# Changing a nanobody against an Erythrobacteraceae antibiotic biosynthesis monooxygenase

Target, an Erythrobacteraceae antibiotic biosynthesis monooxygenase (possibly one domain of it): MIVVIGSFRIPPSMVDVMRPVMEAMMNGSRAEEGCIEYTYALDAFDPGLVRVIEKWRDKQALEAHLRTVHIAEWRAQCSALAVSDRELTGYETKDDGFHF

Starting nanobody, numbered sequentially along the chain: EVQLVESGGGLVQAGGSLRLSCAASGSISGILAMGWYRQAPGKQRVVVASITKDGSTNYSNSVKGRFTISRDNAKNTVYLQMNSLKPEDTAVYYCWLLDSDLRLYWGQGTQVTVSS

A model of the two together, with the target as the first chain:
Amino acid sequence: MIVVIGSFRIPPSMVDVMRPVMEAMMNGSRAEEGCIEYTYALDAFDPGLVRVIEKWRDKQALEAHLRTVHIAEWRAQCSALAVSDRELTGYETKDDGFHF
Amino acid sequence: EVQLVESGGGLVQAGGSLRLSCAASGSISGILAMGWYRQAPGKQRVVVASITKDGSTNYSNSVKGRFTISRDNAKNTVYLQMNSLKPEDTAVYYCWLLDSDLRLYWGQGTQVTVSS
């Protein structure tokens, strides 16, 4: 399984405009083969900071996601609307984890 | 297809005022939001103001209290009233529109130049 953790920034004044765009991106990604989780979450204390959590079945599923039309459209919208500081890191897990 | 046409730009002295207009035309599937970005020479495009379908407005910190965004729904037109203009406001101002299909459209831009 691949786990992706990261963040990006939207201008705080654009959060309400970007909300439906982020929702469409999450829904499009969640419909992909091999997507286990895809979540954007606003940081409670840092205005405009969006936390990213993704889970993919394998590396091939993540690589297929990166080639989709909807991610290309999302990236173009992000660039045009001054979304910045995008940092995403992928980790390959040995198993499905453990419960506490 | 949506077309955005900006107007009202020009040369003005510091402390002056301008009113920008942006008219949307074409096959509009509904408007979720409209607004303005600006790009100063050698800089990246940055947010100025937005107005949503329900009339909520937002401003960048650099223009709060000086600029007012408004909309005429009957004309599919957004306005930017710019008061107390400073040389730092010199930029190309771009209108944008987000439609109900989440498509983002941009105008060609209108130049605003504020002289000291």

All structures and binding outcomes here were predicted by computation, and none came from an assay.

## Design 1: T52A + L104F

In terms of predicted binding, T52A + L104F made the binder far inferior to the starting design. T52 in CDR2 had grazed target V17, while L104 in CDR3 had packed against target L81. The variant had no reliable pose. A rigid phenyl ring may have fitted that hydrophobic contact less well than leucine, though trimming T52 could also have mattered.

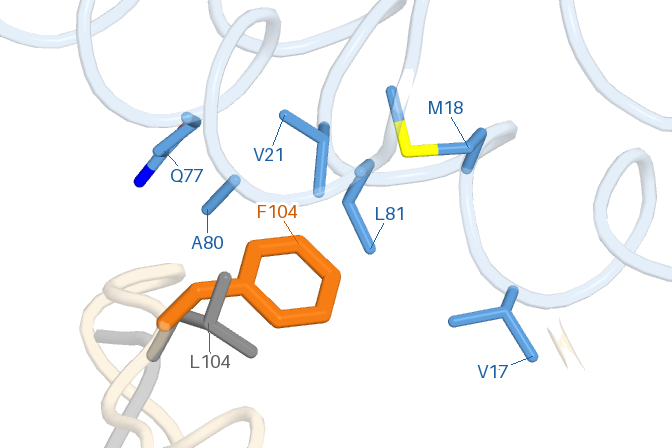
L104F near target Q77, A80 and L81, with the old side chain gray, the new one orange and target residues blue. Dashes in these pictures mark polar contacts in a single prediction; the text counts only contacts that most of the models share.

## Design 2: N58T + L98I

Given N58T + L98I, the binder was predicted to bind much worse than the starting design. N58 in CDR2 had rested on target S13, and L98 in CDR3 on target V21. Both replacements branch at the beta carbon, moving bulk toward the backbone. That may have spoiled the fit, but no dependable complex emerged to check.

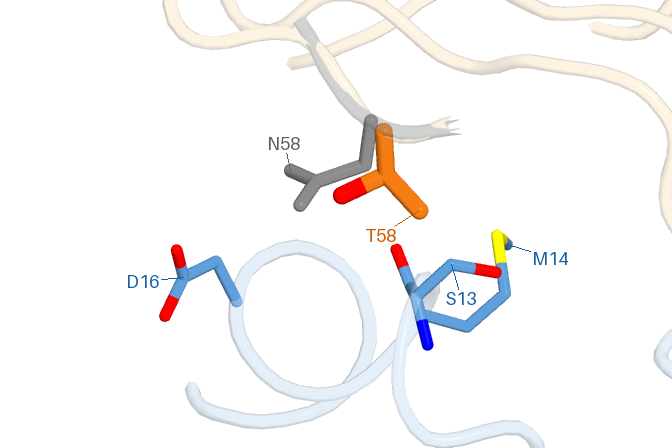
N58T laid onto the earlier pose, beside target S13, M14 and D16.

## Design 3: S50F + L102K

In silico, the S50F + L102K variant's affinity fell sharply from the start. S50 in CDR2 had lightly touched target S13, M14 and V17. L102 in CDR3 had packed on target P20, with a backbone hydrogen bond to target Q77. The binder could no longer be placed with confidence. Phenylalanine may have crowded the interface, or lysine's charge may have suited the nonpolar proline poorly.

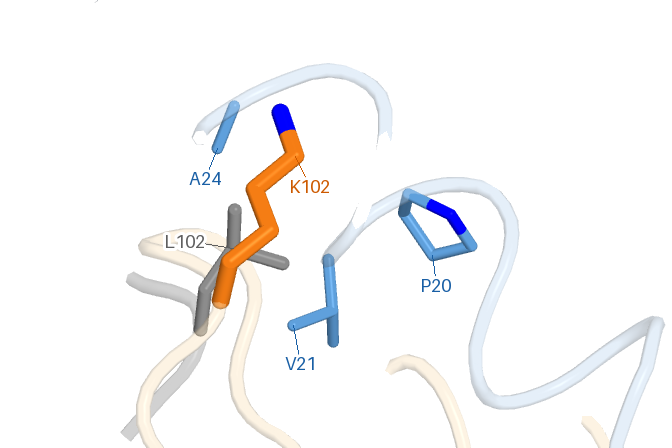
L102K with target P20, V21 and A24.

## Design 4: L32M + N58L

L32M + N58L left the binder far weaker than the start in modelled binding. L32 in CDR1 had made no consistent target contact, whereas N58 had lain against target S13. Leucine is about asparagine's size but lacks its polar amide, possibly a drawback beside a serine. With the resulting pose uncertain, the contacts could not settle the cause.

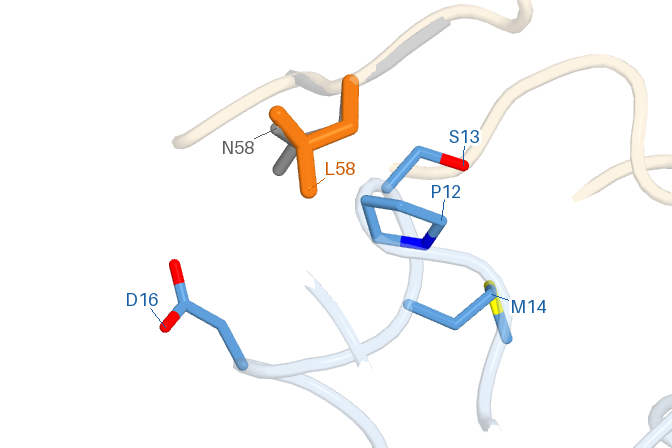
N58L laid onto the earlier pose, near target P12, S13 and M14.

## Design 5: T52E + Y59W

With T52E + Y59W, the binder was expected to bind much worse than the start, and it had no convincing pose. These CDR2 residues had only brushed the target, T52 at V17 and Y59 at S13, so their old contacts explained little. One possibility was that glutamate brought an unwelcome charge near target V17 and the acidic D16.

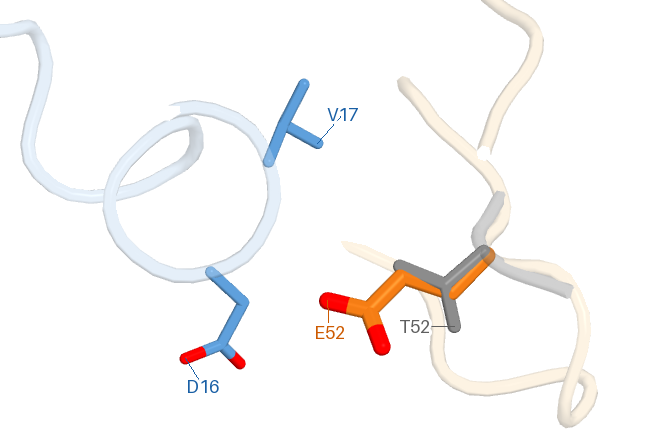
T52E laid onto the earlier pose, next to target D16 and V17.

## Design 6: N58T + L98V

The computed affinity of N58T + L98V dropped far below the starting design's. The original contacts, N58 with target S13 and L98 with target V21, gave way to an uncertain pose. Valine is shorter than leucine and may not have reached V21. Since design 2 also contained N58T, the threonine could equally have accounted for both results.

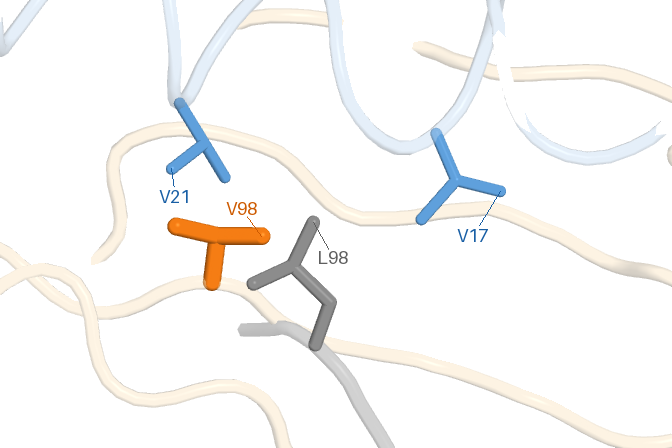
L98V with target V17 and V21.

## Design 7: L98V + L102Y

For target binding, L98V + L102Y was predicted to be far inferior to the start. The two CDR3 leucines had covered neighboring helical residues of the target, V21 and P20. Shortening one and making the other aromatic yielded no trustworthy complex, suggesting that shape mattered here as well as hydrophobicity.

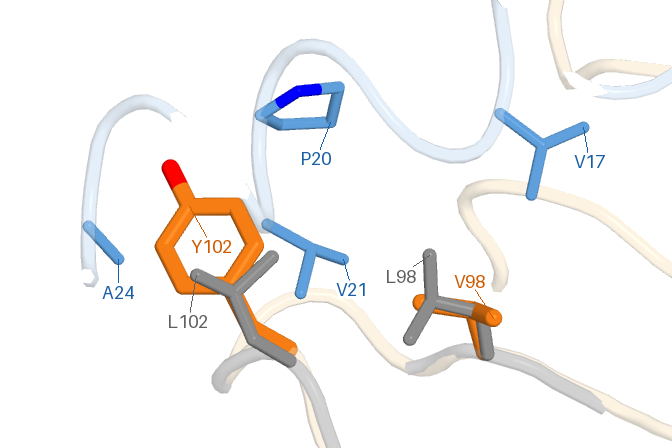
L98V + L102Y laid onto the earlier pose, by target V17, P20, V21 and A24.

## Design 8: N58H + W96M

Given N58H + W96M, the binder was predicted to bind better than the start, and this became the best design so far. The pose shifted. Where N58 had met target S13, H58 packed against target P11 and M14, plausibly because its flat ring offered them a broader surface. In CDR3, W96 had packed on target M14 and V17, but M96 only grazed target A80.

Framework residue Y37 left target M14 and L81, instead packing on target A80 and hydrogen bonding to its backbone. T52 gained packing on target M14. With so much rearranged, neither change could be credited alone.

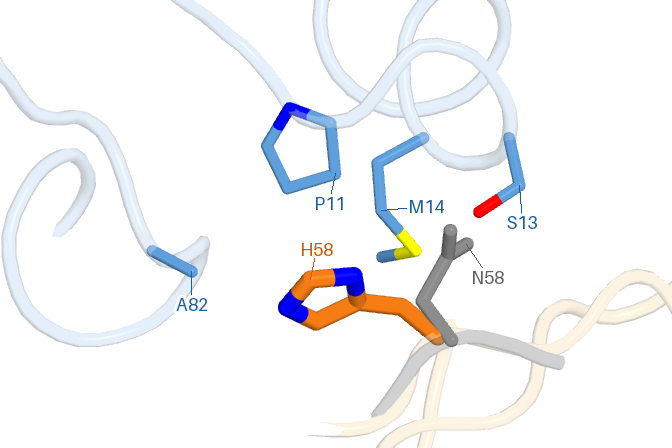
N58H with target P11, S13, M14 and A82, the old binder laid onto the new pose.

## Design 9: T52I + L102W

In silico, adding T52I + L102W to design 8 greatly reduced affinity. T52 had been packing on target M14 and V17, and L102 on target P20 and V21 while its backbone bonded to target Q77. No reliable pose remained. Both replacements were hydrophobic but larger, and these sites may have had little spare room.

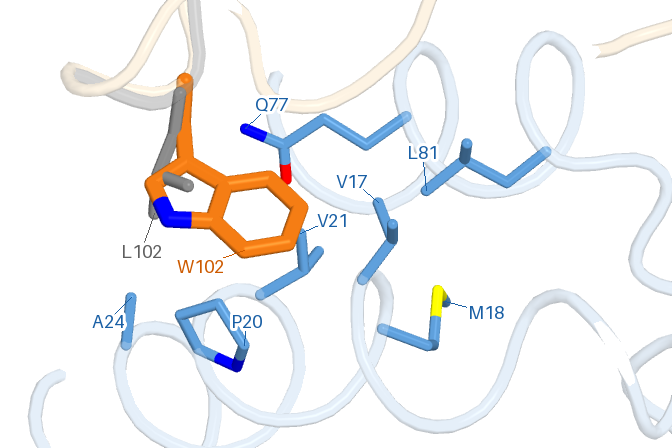
L102W laid onto the earlier pose, near target P20, V21, A24 and Q77.

## Design 10: S56T + L104M

S56T + L104M made the binder far inferior to design 8 in predicted binding. S56 in CDR2 had sat against target S13, and L104 against target A76, Q77 and A80. These conservative swaps still left the complex poorly defined. Threonine's extra methyl may have crowded S13, or flexible methionine may have held the helix less firmly than leucine.

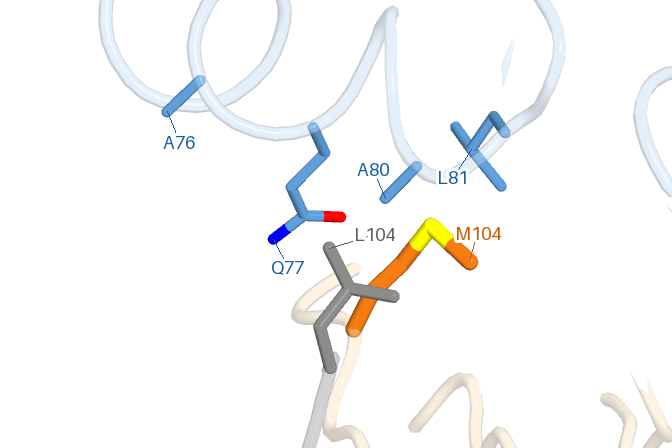
L104M with target A76, Q77, A80 and L81.

## Design 11: H58A + L98A

With H58A + L98A, the binder was expected to bind much worse than design 8. H58 had covered target P11 and M14, and L98 had packed on target L81 in the shifted pose. Alanine removed most of both side chains, and the lost packing surface probably explained why no credible pose was found.

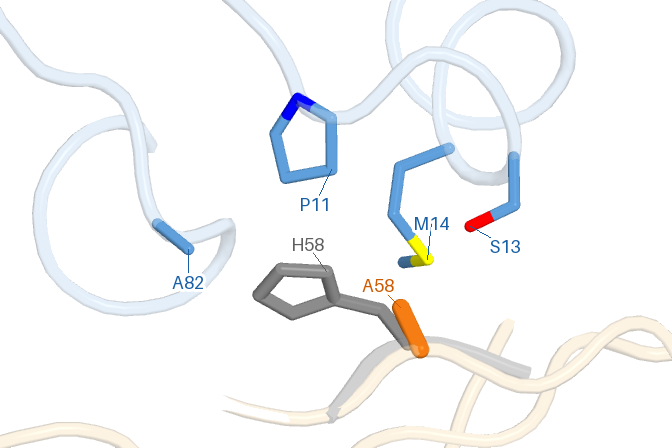
H58A laid onto the earlier pose, beside target P11, S13, M14 and A82.

## Design 12: S56T + H58T

The modelled affinity of S56T + H58T declined steeply relative to design 8, and the binder's placement became uncertain. Both changes affected CDR2, where S56 had touched target S13 and H58 had packed on target P11 and M14. Threonine could hardly match the ring's reach, although S56T, shared with design 10, was also a suspect.

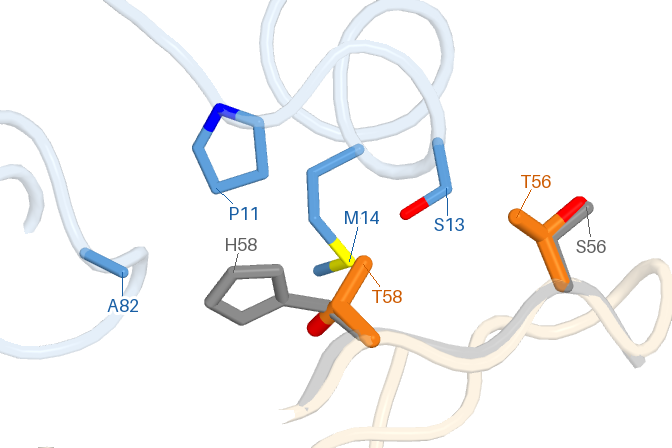
S56T + H58T laid onto the earlier pose, near target P11, S13 and M14.

## Design 13: H58V + L104T

As a binder, the H58V + L104T variant was predicted to be far inferior to design 8. H58's contacts with target P11 and M14, and L104's with target A76, Q77 and A80, gave way to an unreliable pose. Both new side chains were shorter, which may have loosened the CDR2 and CDR3 contacts at once.

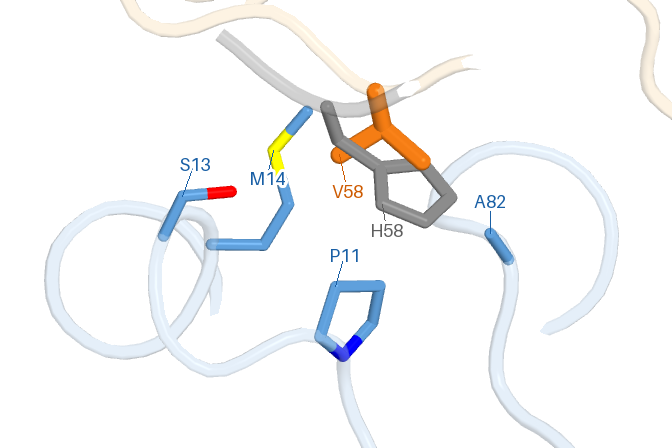
H58V with target P11, S13, M14 and A82.

## Design 14: T57Y + L104P

Given T57Y + L104P, the binder was expected to bind much worse than design 8, with no dependable pose. T57 in CDR2 had hydrogen bonded to target S13 through its backbone, which tyrosine could in principle also do. Proline seemed the likelier problem, since it restricts the backbone and removed the leucine lying on target A76, Q77 and A80.

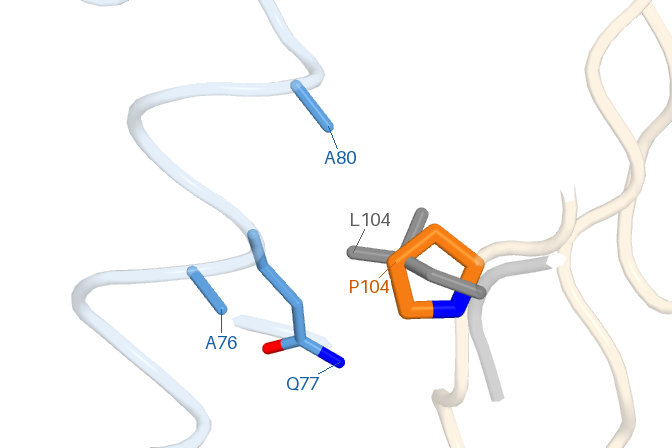
L104P with target A76, Q77 and A80.

## Design 15: D54K + S56A

In silico, D54K + S56A improved affinity over design 8 and became the best design so far. D54 in CDR2 had lacked a stable target contact, whereas K54 just reached target D16. Replacing a negative charge with a positive one near that aspartate may have helped, though no salt bridge was evident. A56 kept serine's packing on target S13, so that contact did not need the hydroxyl. The two contributions were not separated.

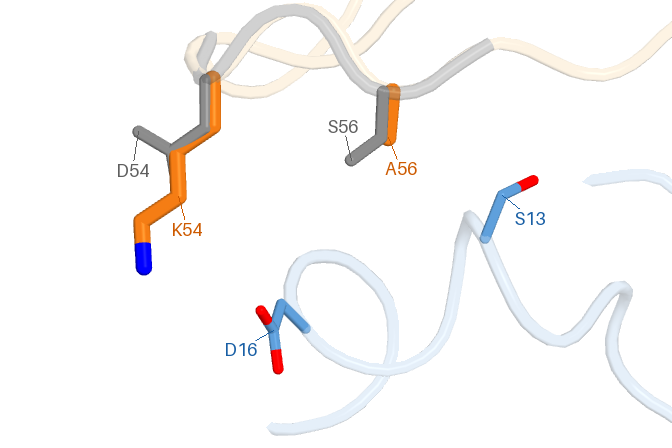
D54K + S56A with target S13 and D16.

## Design 16: K53S + M96W

K53S + M96W made the binder superior to design 15 in predicted binding, and the pair was carried forward. Position 53 in CDR2 had no lasting target contact before or after. The restored W96 packed on target A80, as M96 had in design 15. Elsewhere, H58 gained target A82 and L98 lost target L81.

The larger, stiffer tryptophan may have steadied the interface, but the contacts did not clearly explain the gain. Its return did suggest that methionine was not essential to the shifted pose.

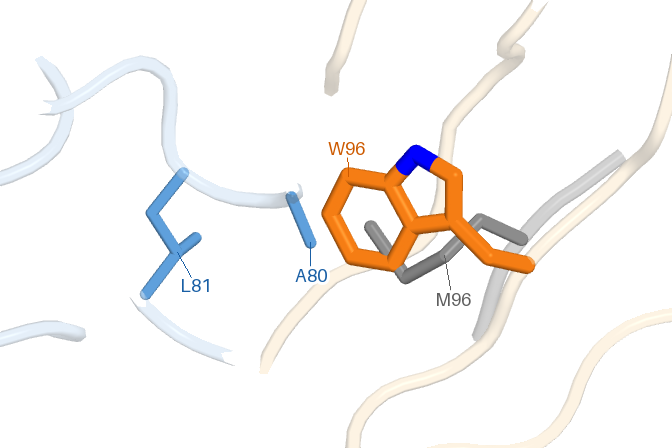
M96W with target A80 and L81.

## Design 17: A33G + L104R

With A33G + L104R, the binder was predicted to bind far worse than design 16. A33 in CDR1 had packed on target V17, and L104 on target A76 and A80. Glycine removed the contacting methyl, while arginine brought a charge to two nonpolar alanines. Either could have accounted for the lack of a well-defined complex.

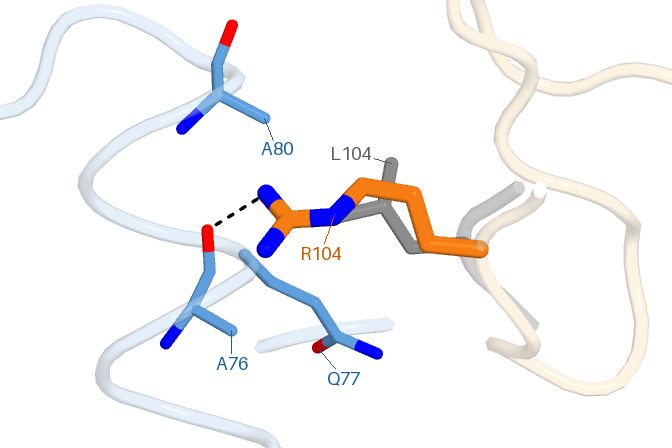
L104R with target A76, Q77 and A80.

## Design 18: T57K + H58T

The computed affinity of T57K + H58T declined relative to design 16. K57 lost the backbone hydrogen bond to target S13 and only skimmed target S13 and M14. T58 kept target P11 and formed its own hydrogen bond to S13, but lost histidine's packing on target M14 and A82. W96 picked up target L81. The new contacts apparently did not make up for the old ones.

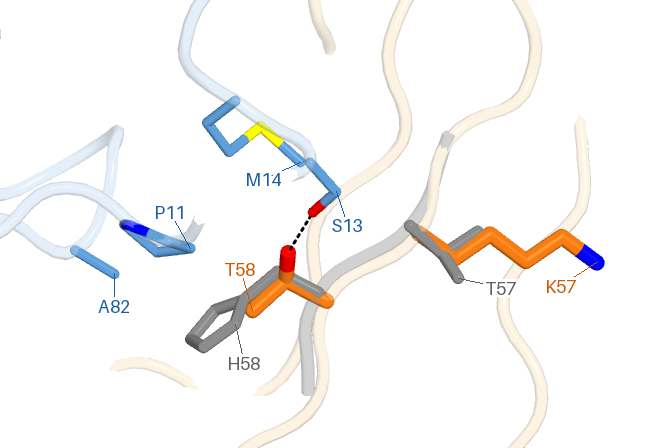
T57K + H58T with target P11, S13, M14 and A82.

## Design 19: L32M + L104Y

In terms of modelled binding, L32M + L104Y left the binder far inferior to design 16. M32 packed on target V17 and P20, which L32 had only brushed. Y104 packed on target Q77 and A80 rather than A76 and A80, and W96 gained target L81. However, Y37 lost both its packing on target A80 and its hydrogen bond to that backbone. The bulky Y104 may have displaced it, at a cost that outweighed the added packing.

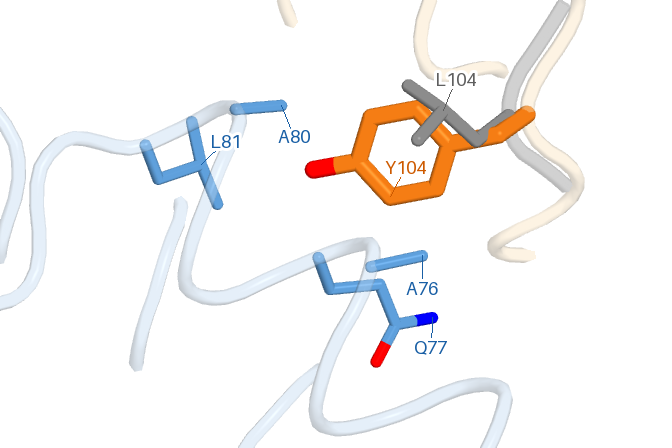
L104Y with target A76, Q77, A80 and L81.

## The best design

Design 16 was the best overall, with a confidently modelled interface and predicted binding far better than the start. Its net changes were K53S + D54K + S56A + N58H, since position 96 had returned to tryptophan.

Final sequence: EVQLVESGGGLVQAGGSLRLSCAASGSISGILAMGWYRQAPGKQRVVVASITSKGATHYSNSVKGRFTISRDNAKNTVYLQMNSLKPEDTAVYYCWLLDSDLRLYWGQGTQVTVSS

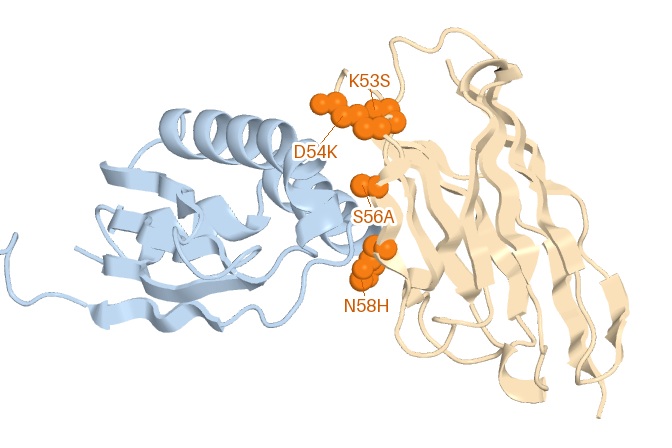
The final complex, with the target pale blue, the binder pale orange and side chains that differ from the start as orange spheres.

## What this target wants from a binder

The predictions favored close packing on a mostly nonpolar, largely helical surface. Every design changed two residues, so preferences at single positions remain inferences.

Around target P11, S13, M14 and A82, they favored the ring of binder H58, a small residue at 56 and T57 with its backbone hydrogen bond to S13. Binder A33 and T52 supplied compact side chains against target V17, and lysine at 54 was compatible with the nearby target D16.

On the CDR3 side, they favored L102 on target P20 and V21, with its backbone bonded to target Q77, and L104 on target A76 and A80. Binder W96 and Y37 also packed on A80, with Y37 bonding to its backbone, while framework V47 covered target A82.

The predictions argued against replacing the binder's leucines at 98, 102 and 104, or T52. Every pair that did so fared far worse, even with other hydrophobic residues. They also disfavored threonine at 56, small or aliphatic substitutes for H58, and extra packing gained at the expense of Y37's hold on the target.